# Reading a Designed Interface, One Edit at a Time: A Minibinder on a Host Attachment Protein

The target is a host attachment protein from an unclassified *Marinobacter*; the stretch used here may be one domain of it.

Target sequence: MNKWVLVADSSRARVFQMPQPRGDLEELTTMVNPAARLKEHDLVSDSPGAHGDGAMAGRHRMPQKNTARSIANREFAREIAQWLRQAHNENRFDALVIVAAPHFLGELRPELDEQVRQMVTEEMSLDITRASPSEIAATLARHQ

Starting binder, 63 residues: QEESRDELLQNDEFYDEFFQFLAAYRKANGGGKYAIFTDEEFLELLDEFAALYRKAKAEAKAQ

Everything said here about binding, structures and outcomes alike, comes from computed predictions, not from measurements.

## 1. Q20V

Our first variant changed one residue on the binder's helix 2. In the starting design, Q20 made no steady contact with the target. Swapping it for valine left the modelled interaction about as strong as before, so the edit was not carried forward. V20 did settle against the target's L38, and the binder's F19 picked up a contact with the target's N33. A small greasy contact in a loop region probably adds little by itself.

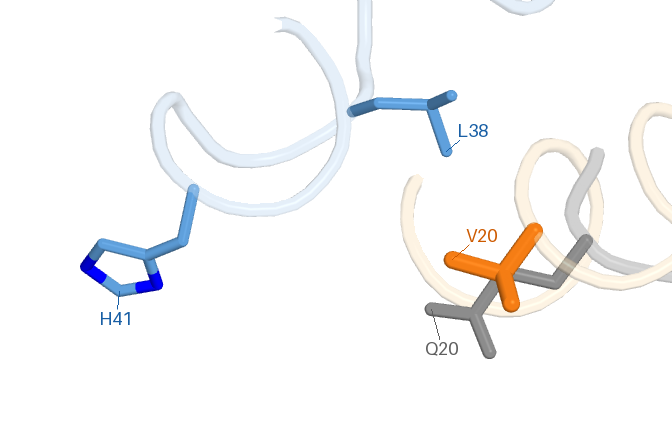
Close-up of Q20V, with the old side chain in gray, the new one in orange and the target's L38 and H41 in blue. Each close-up shows one of several predicted models, with close polar atoms joined by dashes; the text follows the consensus of the predictions, so the two can differ.

## 2. Q10K

Next, still working from the starting design, we moved to helix 1. Q10 had only glancing contact with the target's R130, A131, S132 and E135, and the edit made it a lysine. The modelled interface neither improved nor deteriorated to speak of, and the starting design remained the running best. K10 gained a salt bridge with the target's E135, and its backbone hydrogen-bonded to R130. The charges match, but one more salt bridge may count for little if the lysine must give up water to form it.

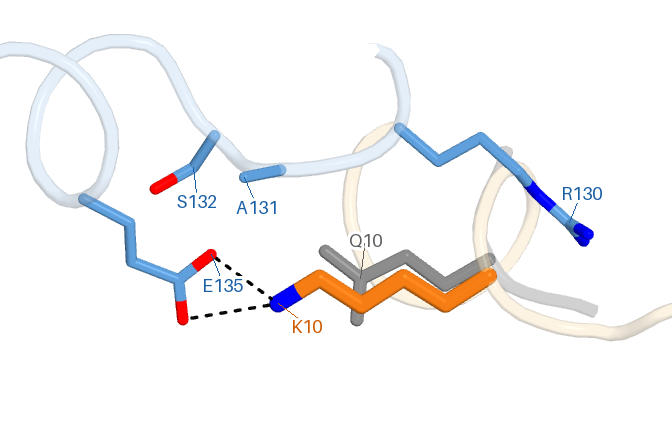
Close-up of Q10K, with the target's R130, A131, S132 and E135.

## 3. Y34F

This variant turned to the loop before the binder's strand. Y34 lay against the target's N33, E75 and F76, and it hydrogen-bonded both to E75 and to the backbone of A72. The edit to phenylalanine removed just the hydroxyl. It was predicted to boost binding by a large margin, and Y34F became part of the running best.

F34 kept the contacts with N33, E75 and F76 and added E79, while the binder's Q10 gained a side-chain hydrogen bond to the backbone of R130. The tyrosine's hydrogen bonds were gone, so the likely inference is that a plain aromatic ring suits this spot better than one carrying a polar group.

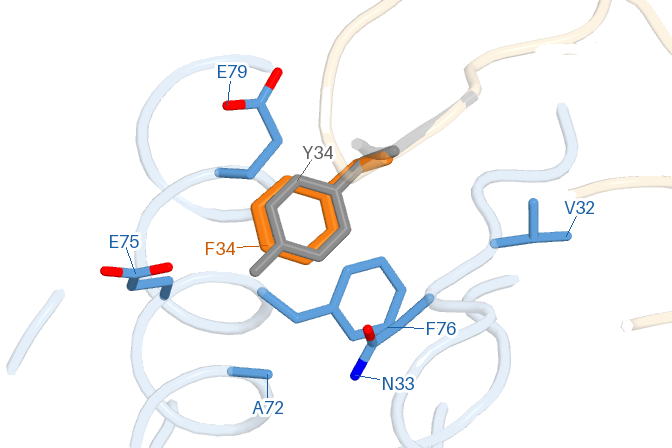
Close-up of Y34F, with the target's V32, N33, A72, E75, F76 and E79.

## 4. Y15L

With F34 in place, we went to helix 2. Y15 hydrogen-bonded to the target's R12 and lay against R12, R37 and R130. The edit replaced it with leucine, and the modelled interaction got weaker, so Y15 stayed.

L15 touched only R37. Around it, D12 gained a salt bridge with R37 and Q10 a backbone hydrogen bond to R130, but D6, L9 and L22 each lost a contact with the target. Leucine has neither the ring nor the hydroxyl that tyrosine offered to this arginine-rich patch, which probably explains the loss.

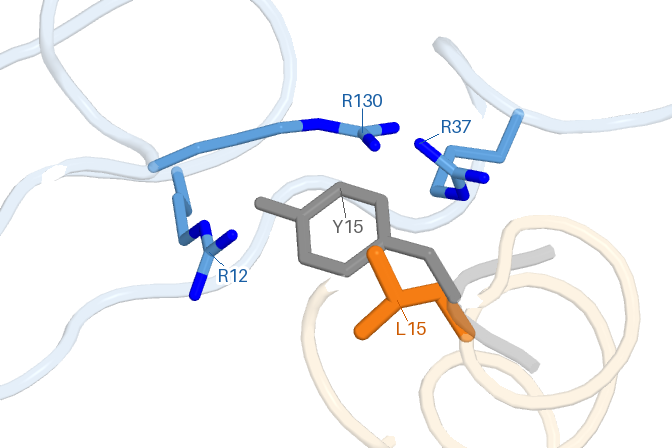
Close-up of Y15L, with the target's R12, R37 and R130.

## 5. I36V

On strand 1, I36 reached the target's M31 and W83. The edit trimmed it to valine. Expected affinity was essentially unchanged, and the running best kept its isoleucine. V36 still met M31 but no longer W83. The contact with W83 was apparently not worth much, since the shorter side chain did about as well without it.

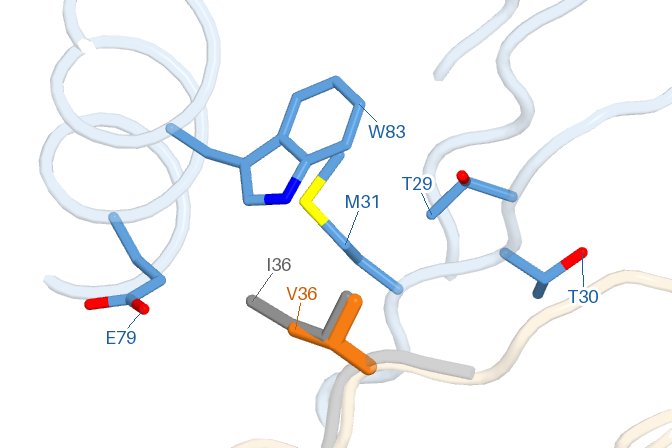
Close-up of I36V, with the target's T29, T30, M31, E79 and W83.

## 6. D39W

D39, on helix 3, was a puzzle from the start: an acid sitting close to the target's E27, another acid. It also touched E27 and L28, and its backbone hydrogen-bonded to L28. The edit put tryptophan there, which removed the like charge. Even so, the variant was predicted to diminish binding, and it was set aside.

W39 held the same contacts and the same backbone hydrogen bond. Elsewhere, Y15 lost its contact with R12. The contacts at position 39 don't explain the result; they show only that removing the like charge this way was no remedy.

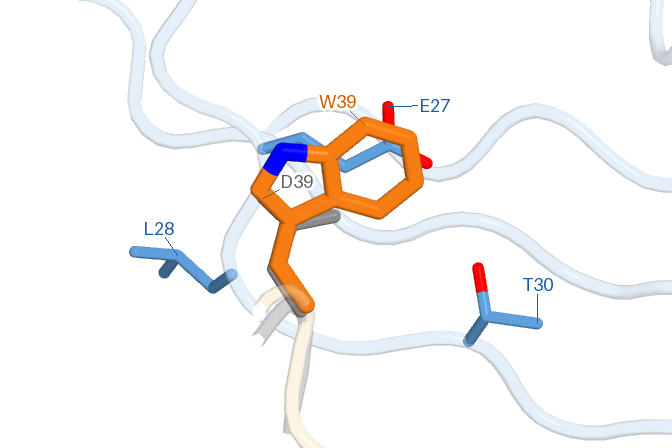
Close-up of D39W, with the target's E27, L28 and T30.

## 7. A35I

Back on strand 1, A35 paired with the target's V32 through a backbone hydrogen bond, and its small side chain made no listed contact. The edit was to isoleucine. The modelled interface improved plainly, though not as dramatically as with Y34F, and the running best now carried both F34 and I35.

The backbone pairing with V32 was intact. F19 gained a contact with P34, while A23 lost its own contact with P34 and I36 lost W83. That mixed exchange doesn't account for the gain. One possibility is that isoleucine, which favors strands more than alanine does, steadied the binder's own strand.

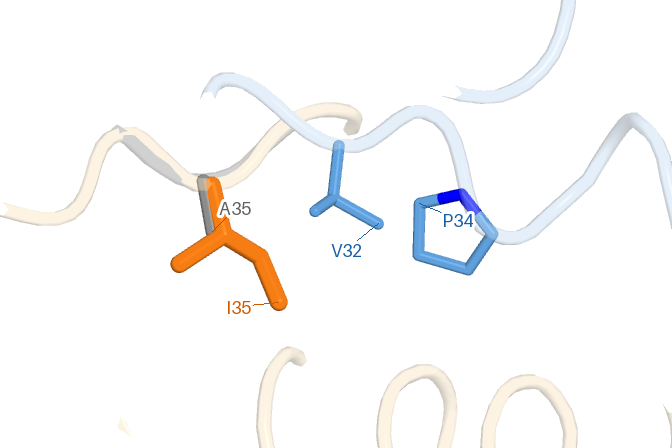
Close-up of A35I, with the target's V32 and P34.

## 8. Q10K

Here the lysine edit at position 10 returned, now on the updated design. This time Q10 had something to lose: a side-chain hydrogen bond to the backbone of the target's R130. The prediction again came out level, and glutamine was kept. K10 formed a salt bridge with E135, and a hydrogen bond from its own backbone to R130 took the place of the side-chain one. One polar contact seems to have been traded for another of similar worth.

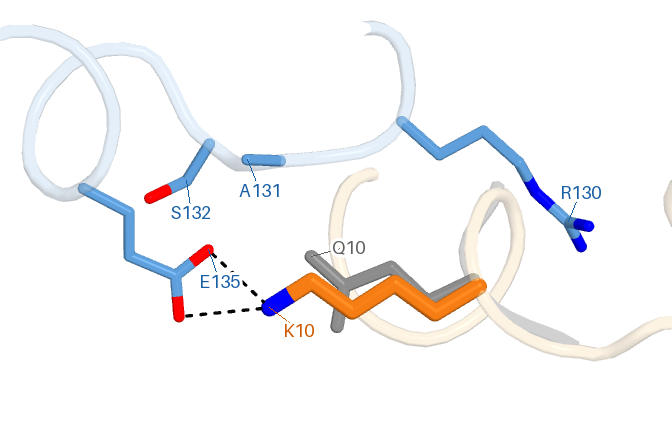
Close-up of Q10K on the updated design, with the target's R130, A131, S132 and E135.

## 9. F42L

F42, on helix 3, rested against the target's T30. The edit to leucine kept the position greasy but removed the ring. It was expected to reduce affinity, and the running best did not change. L42 still touched T30, so the contact list alone doesn't separate the two. Leucine's smaller bulk may simply fill the space less well.

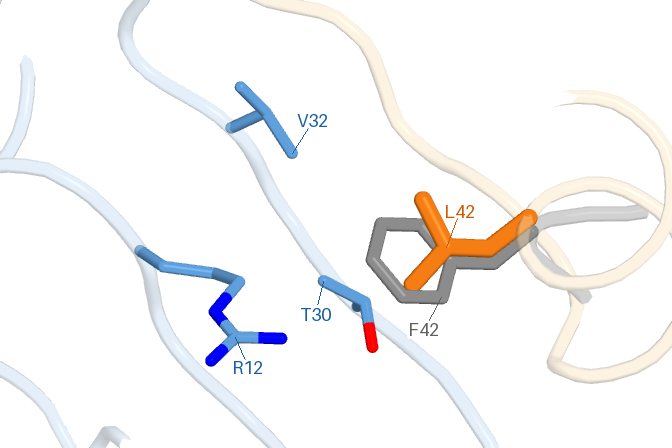
Close-up of F42L, with the target's R12, T30 and V32.

## 10. F19Q

F19, on helix 2, met five target residues: S11, V32, N33, P34 and R37. The edit replaced it with glutamine. The modelled interaction became far weaker, and F19 was retained.

Q19 touched only R37, and Y15 lost its hydrogen bond to R12 as well. The likeliest reason is that glutamine couldn't replace the broad contact made by the aromatic ring.

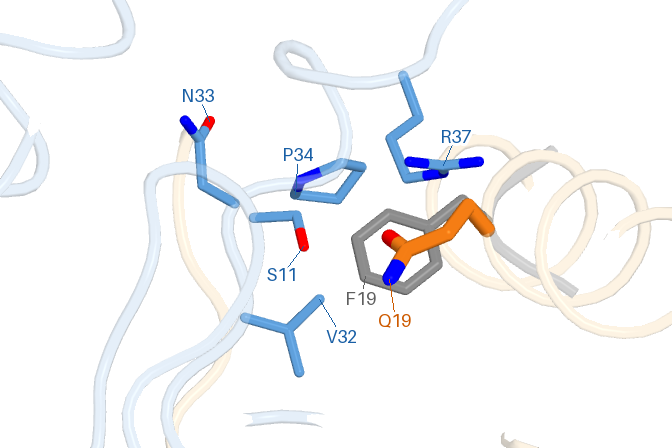
Close-up of F19Q, with the target's S11, V32, N33, P34 and R37.

## 11. F37Y

On strand 1, F37 leaned on the target's V32, and its backbone hydrogen-bonded to T30. The edit to tyrosine added a single hydroxyl. The variant was predicted to diminish binding and went no further. Y37 showed exactly the same contacts, so the list offers no explanation. The added polar group may be poorly placed in greasy surroundings, but that is only a guess.

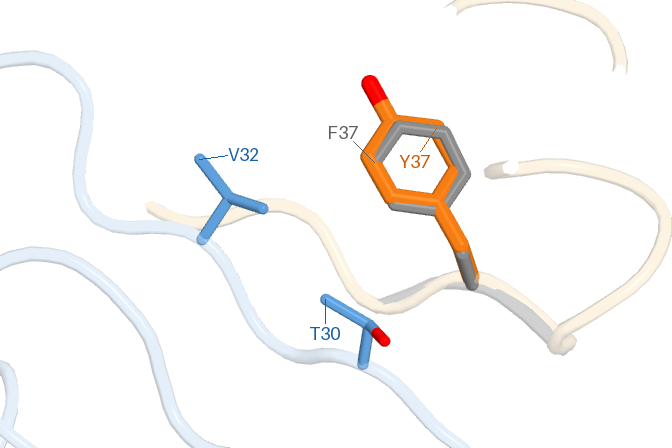
Close-up of F37Y, with the target's T30 and V32.

## 12. D6F

D6, near the start of the binder's helix 1, touched the target's S132. The edit exchanged the acid for phenylalanine. The modelled interface deteriorated, and D6 was kept. Yet F6 touched more of the target than D6 had, reaching A131, S132 and P133, and Q10 now lay against R130. The contacts don't explain the drop. They do remind us that more contact is not automatically better.

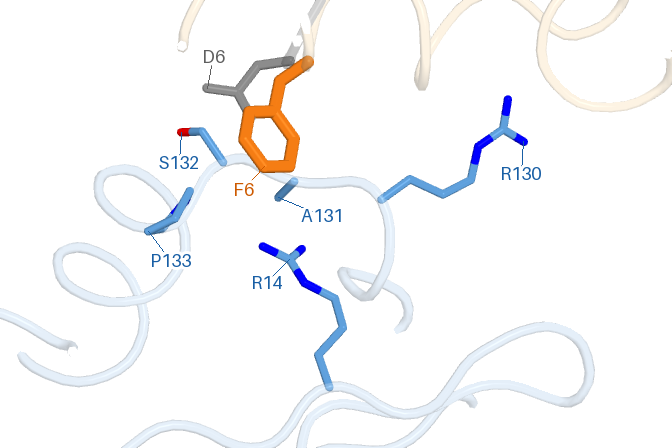
Close-up of D6F, with the target's R14, R130, A131, S132 and P133.

## 13. F19I

Position 19 came up again, this time with a greasy replacement. F19 still met S11, V32, N33, P34 and R37, and the edit made it isoleucine. Predicted binding again fell by a large margin, so the phenylalanine stayed.

I19 held on to V32, P34 and R37 but lost S11 and N33. A23 and I35 both gained P34, while A23 lost L38 and L22 lost V32. Since isoleucine is greasy too, polarity can't be the whole story at this position. The size and shape of the aromatic ring probably matter.

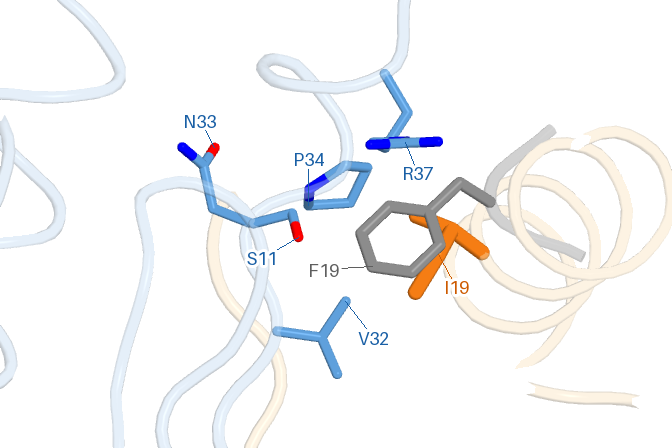
Close-up of F19I, with the target's S11, V32, N33, P34 and R37.

## 14. A23L

Further along helix 2, A23 sat against the target's L38. The edit enlarged it to leucine. This was expected to reduce affinity, and alanine remained in the running best. L23 kept L38 and added P34, a greasy gain that should have helped on paper. The contacts don't say why it didn't; the extra bulk may have been hard to fit.

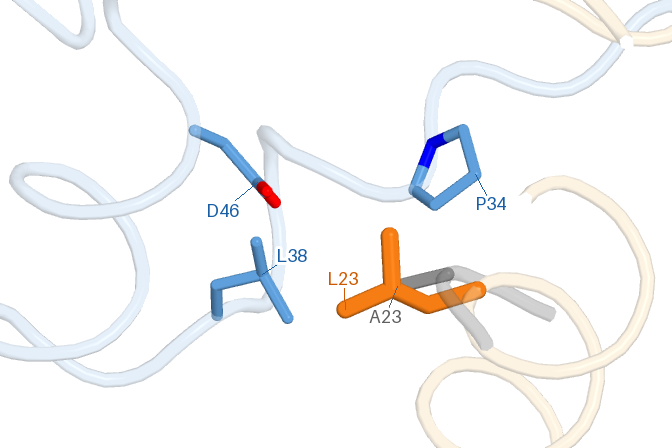
Close-up of A23L, with the target's P34, L38 and D46.

## 15. L22A

Next door, L22 pressed against the target's V32. The edit cut it back to alanine. The modelled interaction weakened, and leucine was kept. A22 made only faint contact with V32 and P34. Here the inference is simple: the shorter side chain gave up greasy contact.

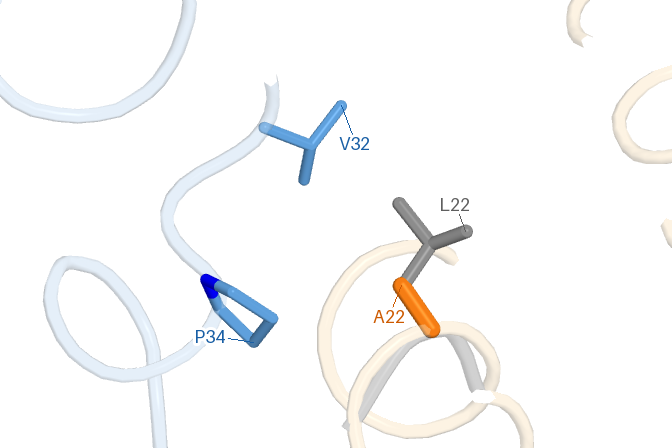
Close-up of L22A, with the target's V32 and P34.

## 16. F34Y

This variant reversed an earlier edit, with I35 now alongside. F34 lay against the target's N33, E75, F76 and E79, and the edit restored the tyrosine. Predicted binding got worse, so phenylalanine held its place.

Y34 kept F76 and E79 but lost N33 and E75, and the hydrogen bonds seen in the starting design did not return. I35 gained V32, and A23 lost L38. Both comparisons at this position fit the idea that the hydroxyl is a burden here.

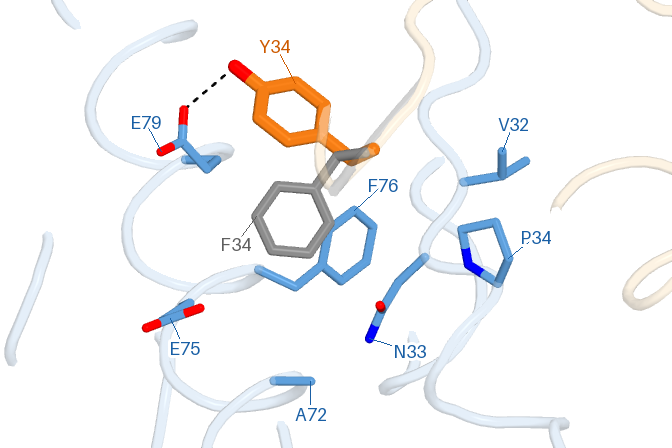
Close-up of F34Y, with the target's V32, N33, P34, A72, E75, F76 and E79.

## 17. I36T

On strand 1 once more, I36 now touched only the target's M31. The edit to threonine swapped a greasy side chain for a more polar one of similar shape. The prediction barely moved, and isoleucine stayed. T36 still met M31, and K33 gained a contact with E75. This position seems to tolerate modest changes in both size and polarity.

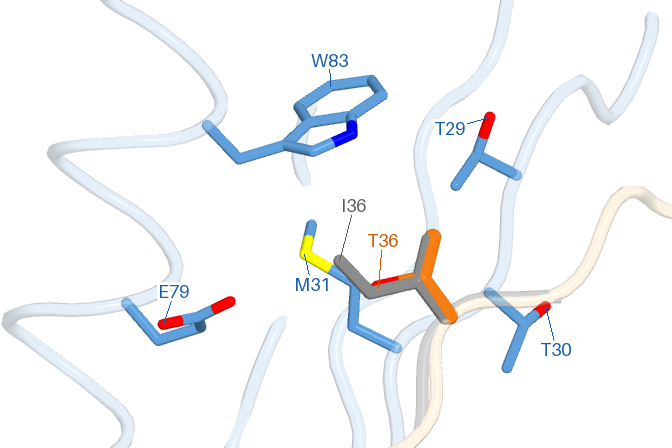
Close-up of I36T, with the target's T29, T30, M31, E79 and W83.

## 18. Q20K

Finally, back to helix 2, where Q20 now made a side-chain hydrogen bond to the backbone of the target's R37. The edit was to lysine. Expected affinity held steady, and the running best kept its glutamine. K20 only brushed L38, and F19 lost its contact with N33. The hydrogen bond from Q20 was probably worth little, since losing it cost so little.

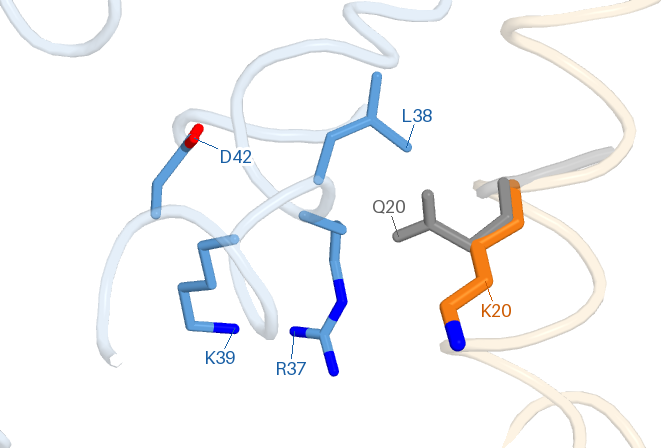
Close-up of Q20K, with the target's R37, L38, K39 and D42.

## The design we ended with

The overall best was the starting design with two edits, Y34F and A35I. Together they were predicted to bind far better than the start.

Final binder: QEESRDELLQNDEFYDEFFQFLAAYRKANGGGKFIIFTDEEFLELLDEFAALYRKAKAEAKAQ

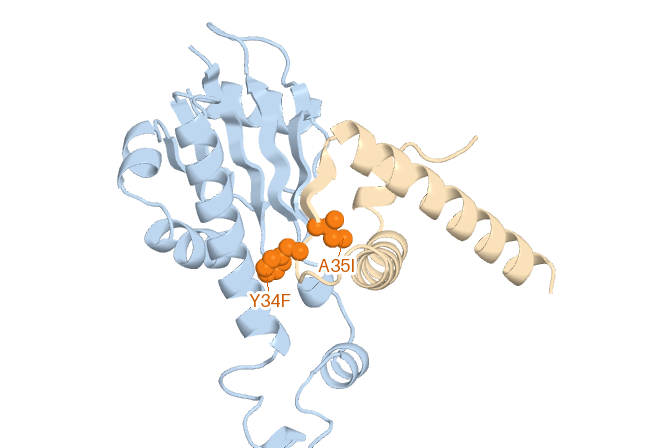
The whole final complex, with the target in pale blue, the binder in pale orange and the side chains that differ from the start as orange spheres.

## What this target wants from a binder

The predictions favor an aromatic, greasy core. Position 19 matters most among those tested: phenylalanine spans S11, V32, N33, P34 and R37 on the target, and neither glutamine nor isoleucine could stand in. Position 34 wants a ring without a hydroxyl, beside N33, E75, F76 and E79. Phenylalanine is also favored at 37 and 42, and leucine at 22, against V32.

Near the target's R12, R37 and R130, tyrosine at 15 outdid leucine. D12 and D16 form salt bridges with R130 and R37, which makes sense for the charges, but neither acid was itself tested.

On the strand, isoleucine at 35 is favored over alanine, though the contacts don't show why. Positions 10, 20 and 36 tolerated every change tried, so they are poor places to look for large gains.

As for what to avoid, the predictions speak against a hydroxyl at 34 or 37, lost bulk at 19, 22 or 42, and added bulk at 6, 23 or 39, even where it brings new contacts or removes a like charge.